# A minibinder against a putative pre-16S rRNA nuclease

Let's begin with an arginine. It sits in a helix of our target, a putative pre-16S rRNA nuclease from Gammaproteobacteria, and in the starting model an aromatic ring, an acid and an amide from our 91-residue minibinder all gathered around it.

Here is the target, possibly one domain of the full protein: MPEAADRTLLGFDLGTHRIGVAIGQELTQSARPLTTIQRKNRQADWQQIETLLQEWGAEAAVVGIPLQQDGSEQEMSRLSRKFSNQLRGRFNLTVYEVDERLTSVEAESIIRNNRGQRRSMEERDIDAIAATRILQSWFNL

And here is the starting binder: SERQRRELAEALRRLGRIREMYLDFSENVDRVESVEEADRIQAEVTAEVDSFFAFIDNSALSFEAIDALNDAAVEIKMKFNRIYAEFRARQ

Predicted structure:
Amino acid sequence: MPEAADRTLLGFDLGTHRIGVAIGQELTQSARPLTTIQRKNRQADWQQIETLLQEWGAEAAVVGIPLQQDGSEQEMSRLSRKFSNQLRGRFNLTVYEVDERLTSVEAESIIRNNRGQRRSMEERDIDAIAATRILQSWFNL
Amino acid sequence: SERQRRELAEALRRLGRIREMYLDFSENVDRVESVEEADRIQAEVTAEVDSFFAFIDNSALSFEAIDALNDAAVEIKMKFNRIYAEFRARQ
Repeated sequence: MPEAADRTLLGFDLGTHRIGVAIGQELTQSARPLTTIQRKNRQADWQQIETLLQEWGAEAAVVGIPLQQDGSEQEMSRLSRKFSNQLRGRFNLTVYEVDERLTSVEAESIIRNNRGQRRSMEERDIDAIAATRILQSWFNL
Repeated sequence: SERQRRELAEALRRLGRIREMYLDFSENVDRVESVEEADRIQAEVTAEVDSFFAFIDNSALSFEAIDALNDAAVEIKMKFNRIYAEFRARQ
């Protein structure tokens, strides 16, 4: 029988100043933090993103869409969808979008609380962890 | 600045060329005779779009200008990709 395809994916958590990045494998349906990309003058570092895609052989990406609790759009929702389109257009990349309300309530609460207390944890760690939860949420369905 | 004006004019010129390449393919896709021809066109469009992104990313243009140019090029590339994928699916 044909073996199931196994793709390497990157997960992205888009923020105003930083982009959290996770990496995962479809076969094991597991994700881990990878890195955090700094945004300069509100622009993504597209060269760094391309380097990560090439280095890890990523074939697809997952982008979190931070909807409000009632499901309505907010500015970061629009920017995240725009980022998804930028990935698709720049890298000919398959991109999936995940409603961030689909992450576990406990994990989401931890991430949200740490974001509000950024100085109590390294911001880099928080962003990459958020990206990991986004990618894991996509793997879970 | 004079550099910004020059670079904007060049970016618009390149974007116009990309749009023409897309429209030519879109209007003529039913007359494409081989997968090789379609793949050659796809490679040419991809190269032009990649060059365009490199140009604006290294430009002195304002964030707002780069952002608008980026959006326009992404839109064209995604439209092209859709038509190309539909062509390949029929092969």

Every structure and outcome you'll see was computed, and none was measured.

That arginine is the target's Arg90, with Lys82, Asn85, Gln86, Arg88 and Gly89 nearby in helix, and Arg42, Gln43 and Asn92 in loops. The binder met them with its second and third helices. Each mutant carried one change and was compared with the incumbent, the best design up to that point.

## K77F

Under K77F, the predicted interface became much weaker. Lys77, in the binder's third helix, had rested against the target's Gly89, and with phenylalanine the complex could not be modelled reliably. Glycine lets a partner come very close to the backbone, where a rigid ring may not have fitted. The starting design remained the incumbent.

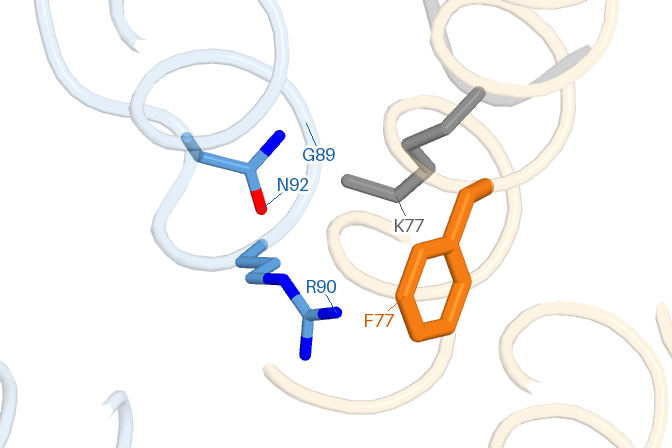
K77F beside the target's Gly89, Arg90 and Asn92, with the old side chain gray, the new one orange and target residues blue, as in every close-up. These views use one predicted model apiece and draw its polar contacts as dashes; the text counts only contacts that most of the models share.

## F53Q

The model suggested that F53Q left affinity far lower than before. Phe53, in the binder's second helix, had lain against the target's Arg90, and without it the binder's placement became uncertain. An aromatic face suits arginine's flat, charged tip and its hydrocarbon stem, and glutamine probably made a poor substitute.

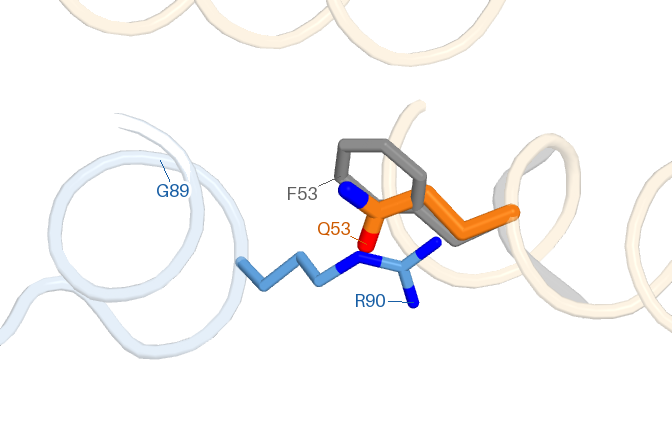
F53Q laid onto the earlier design's pose, with the target's Gly89 and Arg90.

## D57W

So here's the deal with D57W: it was predicted to bind much worse. The binder's Asp57, one turn along from Phe53, had formed a salt bridge with the target's Arg90. Tryptophan removed the charge and added bulk, and either could explain why no dependable complex emerged.

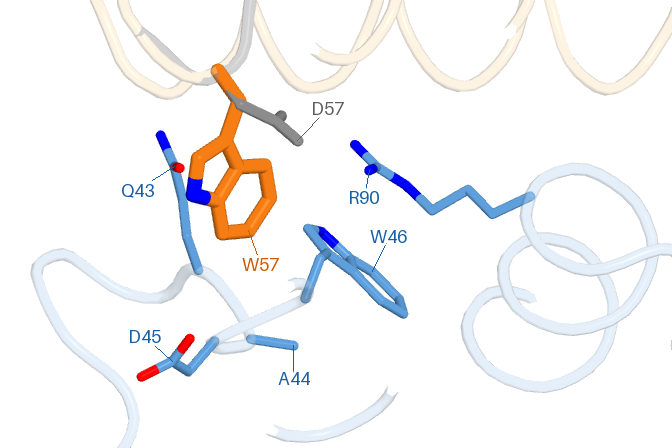
D57W laid onto the earlier design's pose, near the target's Gln43, Trp46 and Arg90.

## M78W

With M78W, the computed interface weakened sharply. Met78, in the binder's third helix, had leaned on the target's Arg88, whereas the mutant found no convincing fit. Methionine can bend along an arginine side chain, and a stiff double ring presumably could not follow the same path.

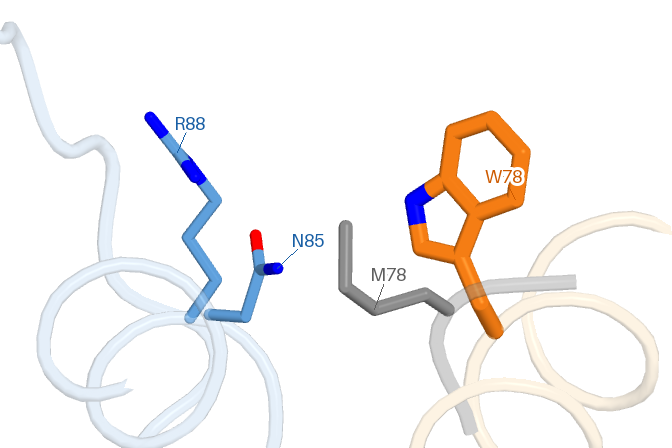
M78W with the target's Asn85 and Arg88.

## F53W

The model put affinity lower after F53W, though the drop was less severe than with glutamine. Again the binder's placement was unreliable, so we can't say whether tryptophan took over the contact with the target's Arg90. My reading is that staying aromatic helped, but phenylalanine's size suited the space better.

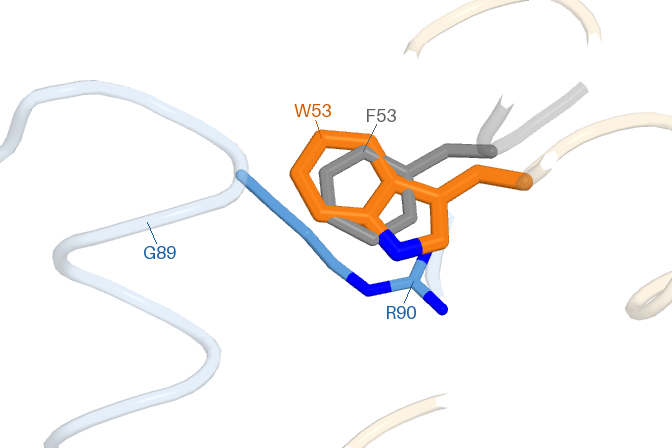
F53W with the target's Gly89 and Arg90.

## D57Q

As for D57Q, it was expected to bind far worse, and its docking was doubtful. Glutamine is polar and much smaller than tryptophan, but it cannot form a salt bridge with the target's Arg90. That points toward the lost charge as the shared problem.

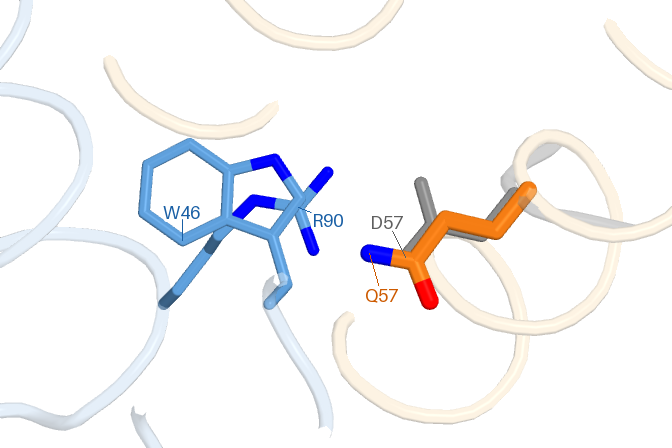
D57Q laid onto the earlier design's pose, with the target's Trp46 and Arg90.

## D67E

Under D67E, the modelled interface became weaker. Asp67, in the binder's third helix, had paired with the target's Lys82. Glutamate kept the charge, yet gave no trustworthy arrangement of the two chains. Perhaps one extra carbon carried the acid beyond its best position.

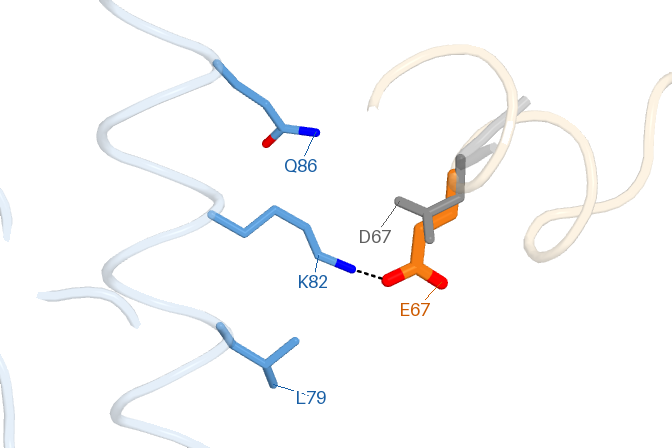
D67E with the target's Leu79, Lys82 and Gln86.

## D57M

The model suggested that D57M left affinity much lower. The salt bridge to the target's Arg90 was again impossible, and the binder had no well-defined position. A large aromatic, a neutral amide and a flexible hydrophobe had now all fared badly here, which argues for the negative charge.

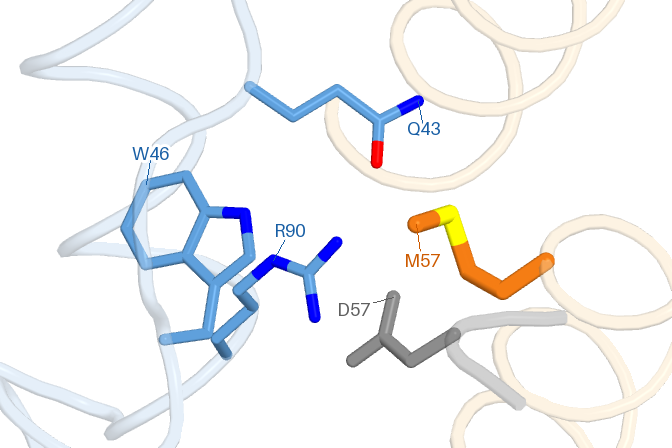
D57M with the target's Gln43, Trp46 and Arg90.

## F63K

Here's how F63K came out: it was predicted to bind far worse. Phe63, early in the binder's third helix, had nestled against the target's loop residues Arg42 and Gln43. Lysine gave up that broad surface and brought a positive charge toward an arginine. Both may have contributed, though the mutant's model was too uncertain to tell.

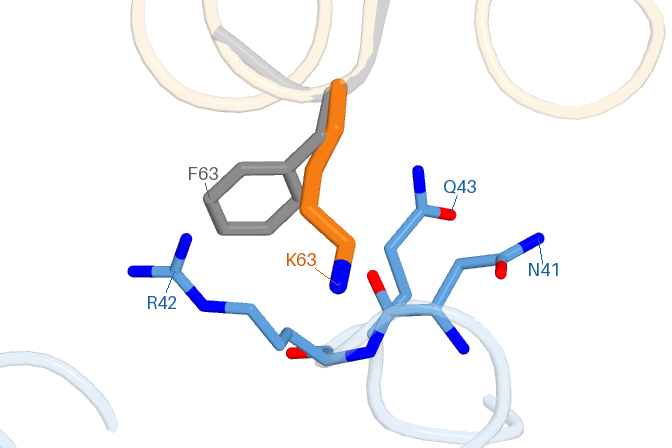
F63K laid onto the earlier design's pose, with the target's Asn41, Arg42 and Gln43.

## M78E

With M78E, the predicted interface became much weaker. You might expect an acid to suit the target's Arg88, but methionine's contact gave way to an unresolved binding mode. Taken with tryptophan, this suggests the position needed something both flexible and nonpolar.

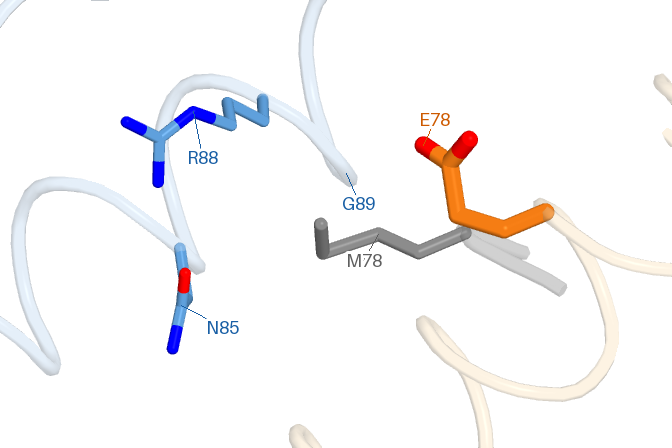
M78E with the target's Asn85, Arg88 and Gly89.

## D67Y

Modelled affinity fell a long way with D67Y. Tyrosine could not keep the salt bridge to the target's Lys82, and no credible complex formed. Since glutamate had cost less, both charge and a short reach seem to have mattered.

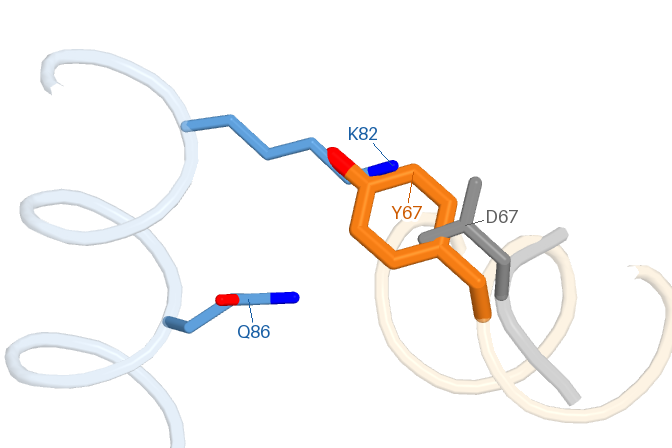
D67Y laid onto the earlier design's pose, with the target's Lys82 and Gln86.

## F53E

So what about F53E? It was predicted to bind much worse. Trading the ring on the target's Arg90 for an acid left the binder's location in doubt. Evidently an opposite charge could not stand in for the aromatic surface at this position.

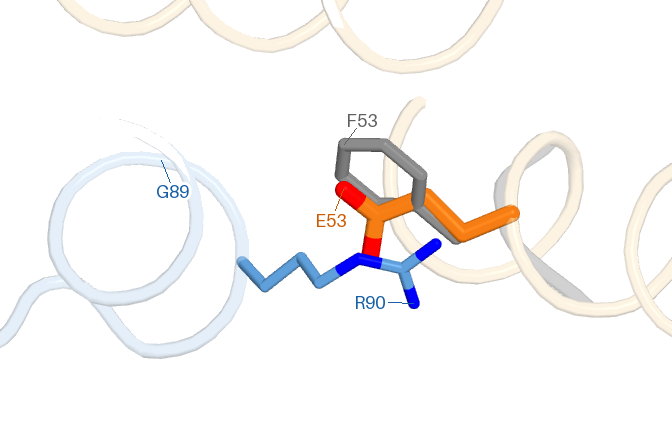
F53E laid onto the earlier design's pose, with the target's Gly89 and Arg90.

## Q42W

Under Q42W, the computed interface became stronger. The binder's Gln42, in its second helix, had made no consistent contact with the target, while tryptophan reached the target's loop residue Asn92. The large ring likely added contact surface without sacrificing an existing interaction. This mutant became the incumbent.

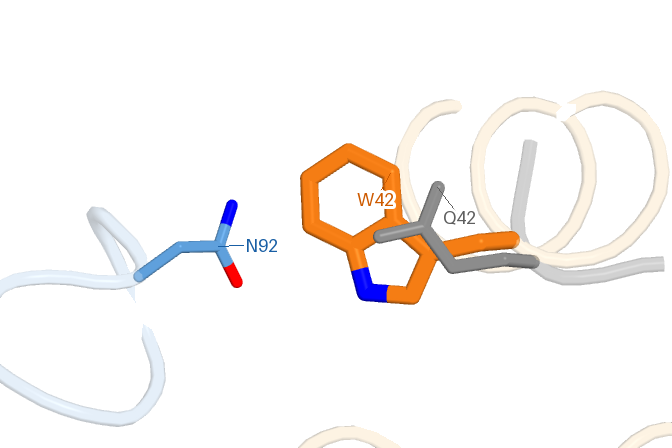
Q42W with the target's Asn92.

## D50N

The model suggested that D50N left affinity about where it was. Asp50, in the binder's second helix, only grazed the target's Arg90, and asparagine did the same. Unlike Asp57, this acid seems to have been too peripheral for its charge to count. The incumbent kept Asp50.

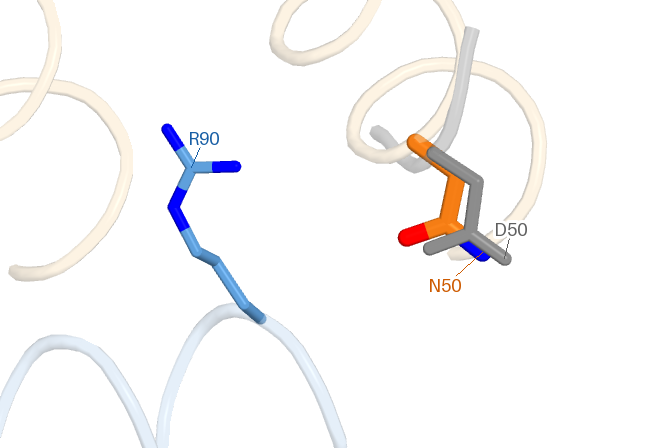
D50N with the target's Arg90.

## F53S

The story with F53S was that it was expected to bind far worse than the incumbent. Little serine offered almost nothing to replace the ring against the target's Arg90, and the model could not settle on a complex. Every polar replacement here had cost more than tryptophan, consistent with a need for an aromatic face.

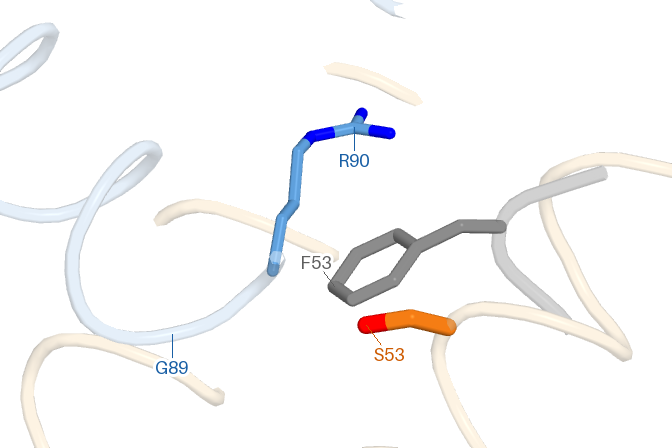
F53S with the target's Gly89 and Arg90.

## K77S

With K77S, the predicted interface grew stronger. In the incumbent, the binder's Lys77 had hydrogen-bonded to the target's Asn92. Serine instead sat against the target's Gly89 and hydrogen-bonded to its backbone. Meanwhile the binder's Asn81 closed against Asn92, and its Trp42 lost touch with that residue.

Remember phenylalanine here? Together, the two results suggest a tight spot that suits a small hydrogen-bonding group. The new incumbent carried Q42W/K77S.

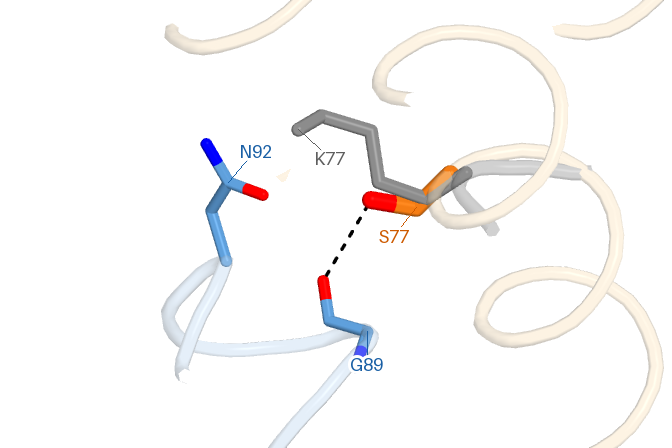
K77S with the target's Gly89 and Asn92.

## V74H

The model suggested that V74H left affinity far lower than before. Val74, in the binder's third helix, had been tucked among the target's Asn85, Gln86 and Gly89. Histidine, larger and more polar, gave no reliable structure, probably because it crowded the meeting of the two helices. Valine stayed.

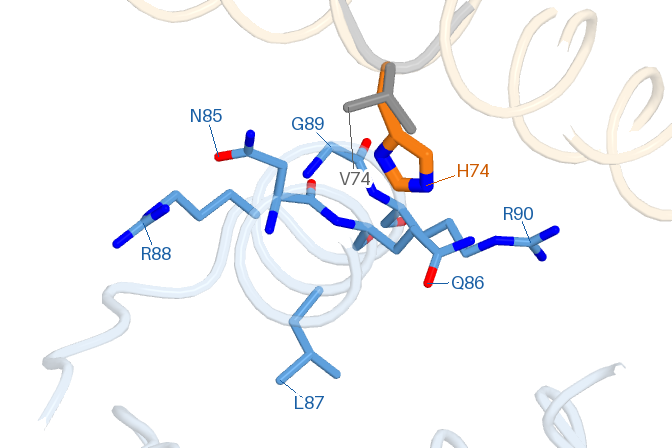
V74H laid onto the earlier design's pose, with the target's Asn85 through Arg90.

## N70E

So here's the deal with N70E: it was predicted to bind better. Asn70, in the binder's third helix, had hydrogen-bonded to the target's Arg90. Glutamate made a salt bridge there, and also lay against the target's Gln86 and hydrogen-bonded to it. Its charge and longer reach plausibly let it serve both partners, and the change was kept.

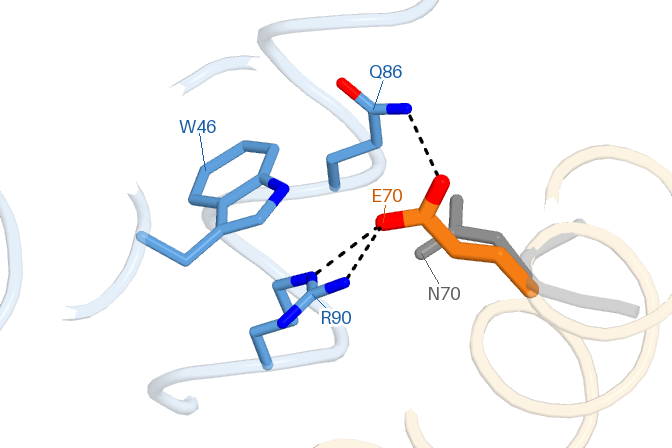
N70E with the target's Trp46, Gln86 and Arg90.

## Q42W/K77S/N70E

That incumbent was the best design overall. It was predicted to bind far better than the starting design, with a confidently modelled interface in which the binder's Trp42 again touched the target's Asn92.

Here is its sequence: SERQRRELAEALRRLGRIREMYLDFSENVDRVESVEEADRIWAEVTAEVDSFFAFIDNSALSFEAIDALEDAAVEISMKFNRIYAEFRARQ

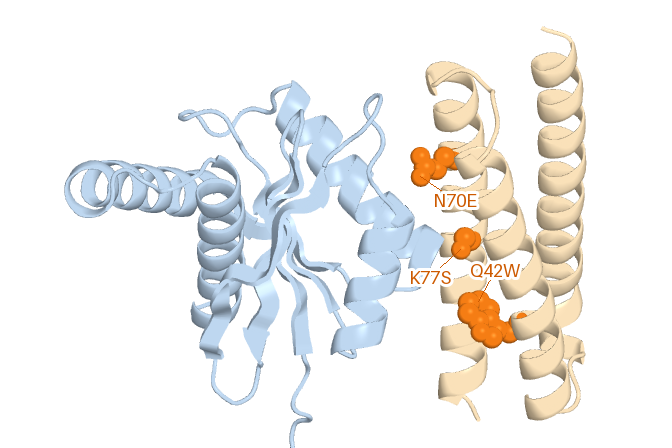
The whole final complex, with the target pale blue, the binder pale orange and the side chains that differ from the start as orange spheres.

So what does this target want? Around its Arg90, the predictions favor a binder with phenylalanine at 53, aspartate at 57 and glutamate at 70. Its Lys82 was paired with the binder's Asp67 and Asp71. The short acid was preferred at 67, while 71 was never varied.

Where the target's helix presents Gly89, the predictions favor small binder side chains: valine at 74 and serine, able to bond to the backbone, at 77. Beside them, flexible Met78 suited the target's Asn85 and Arg88. At the target's loops, they favor aromatics, with the binder's Phe63 against Arg42 and Gln43 and its Trp42 against Asn92. The binder's Ile66 and Asn81 also met those loops, but went untested.

As for what to avoid, the predictions argue against removing the binder's charges at 57 and 67, putting rings at 74, 77 or 78, and placing lysine at 63. They also argue against adding an acid just because an arginine is near. Glutamate was favored where it replaced a polar contact, at 70, and disfavored where it displaced nonpolar surface, at 53 and 78.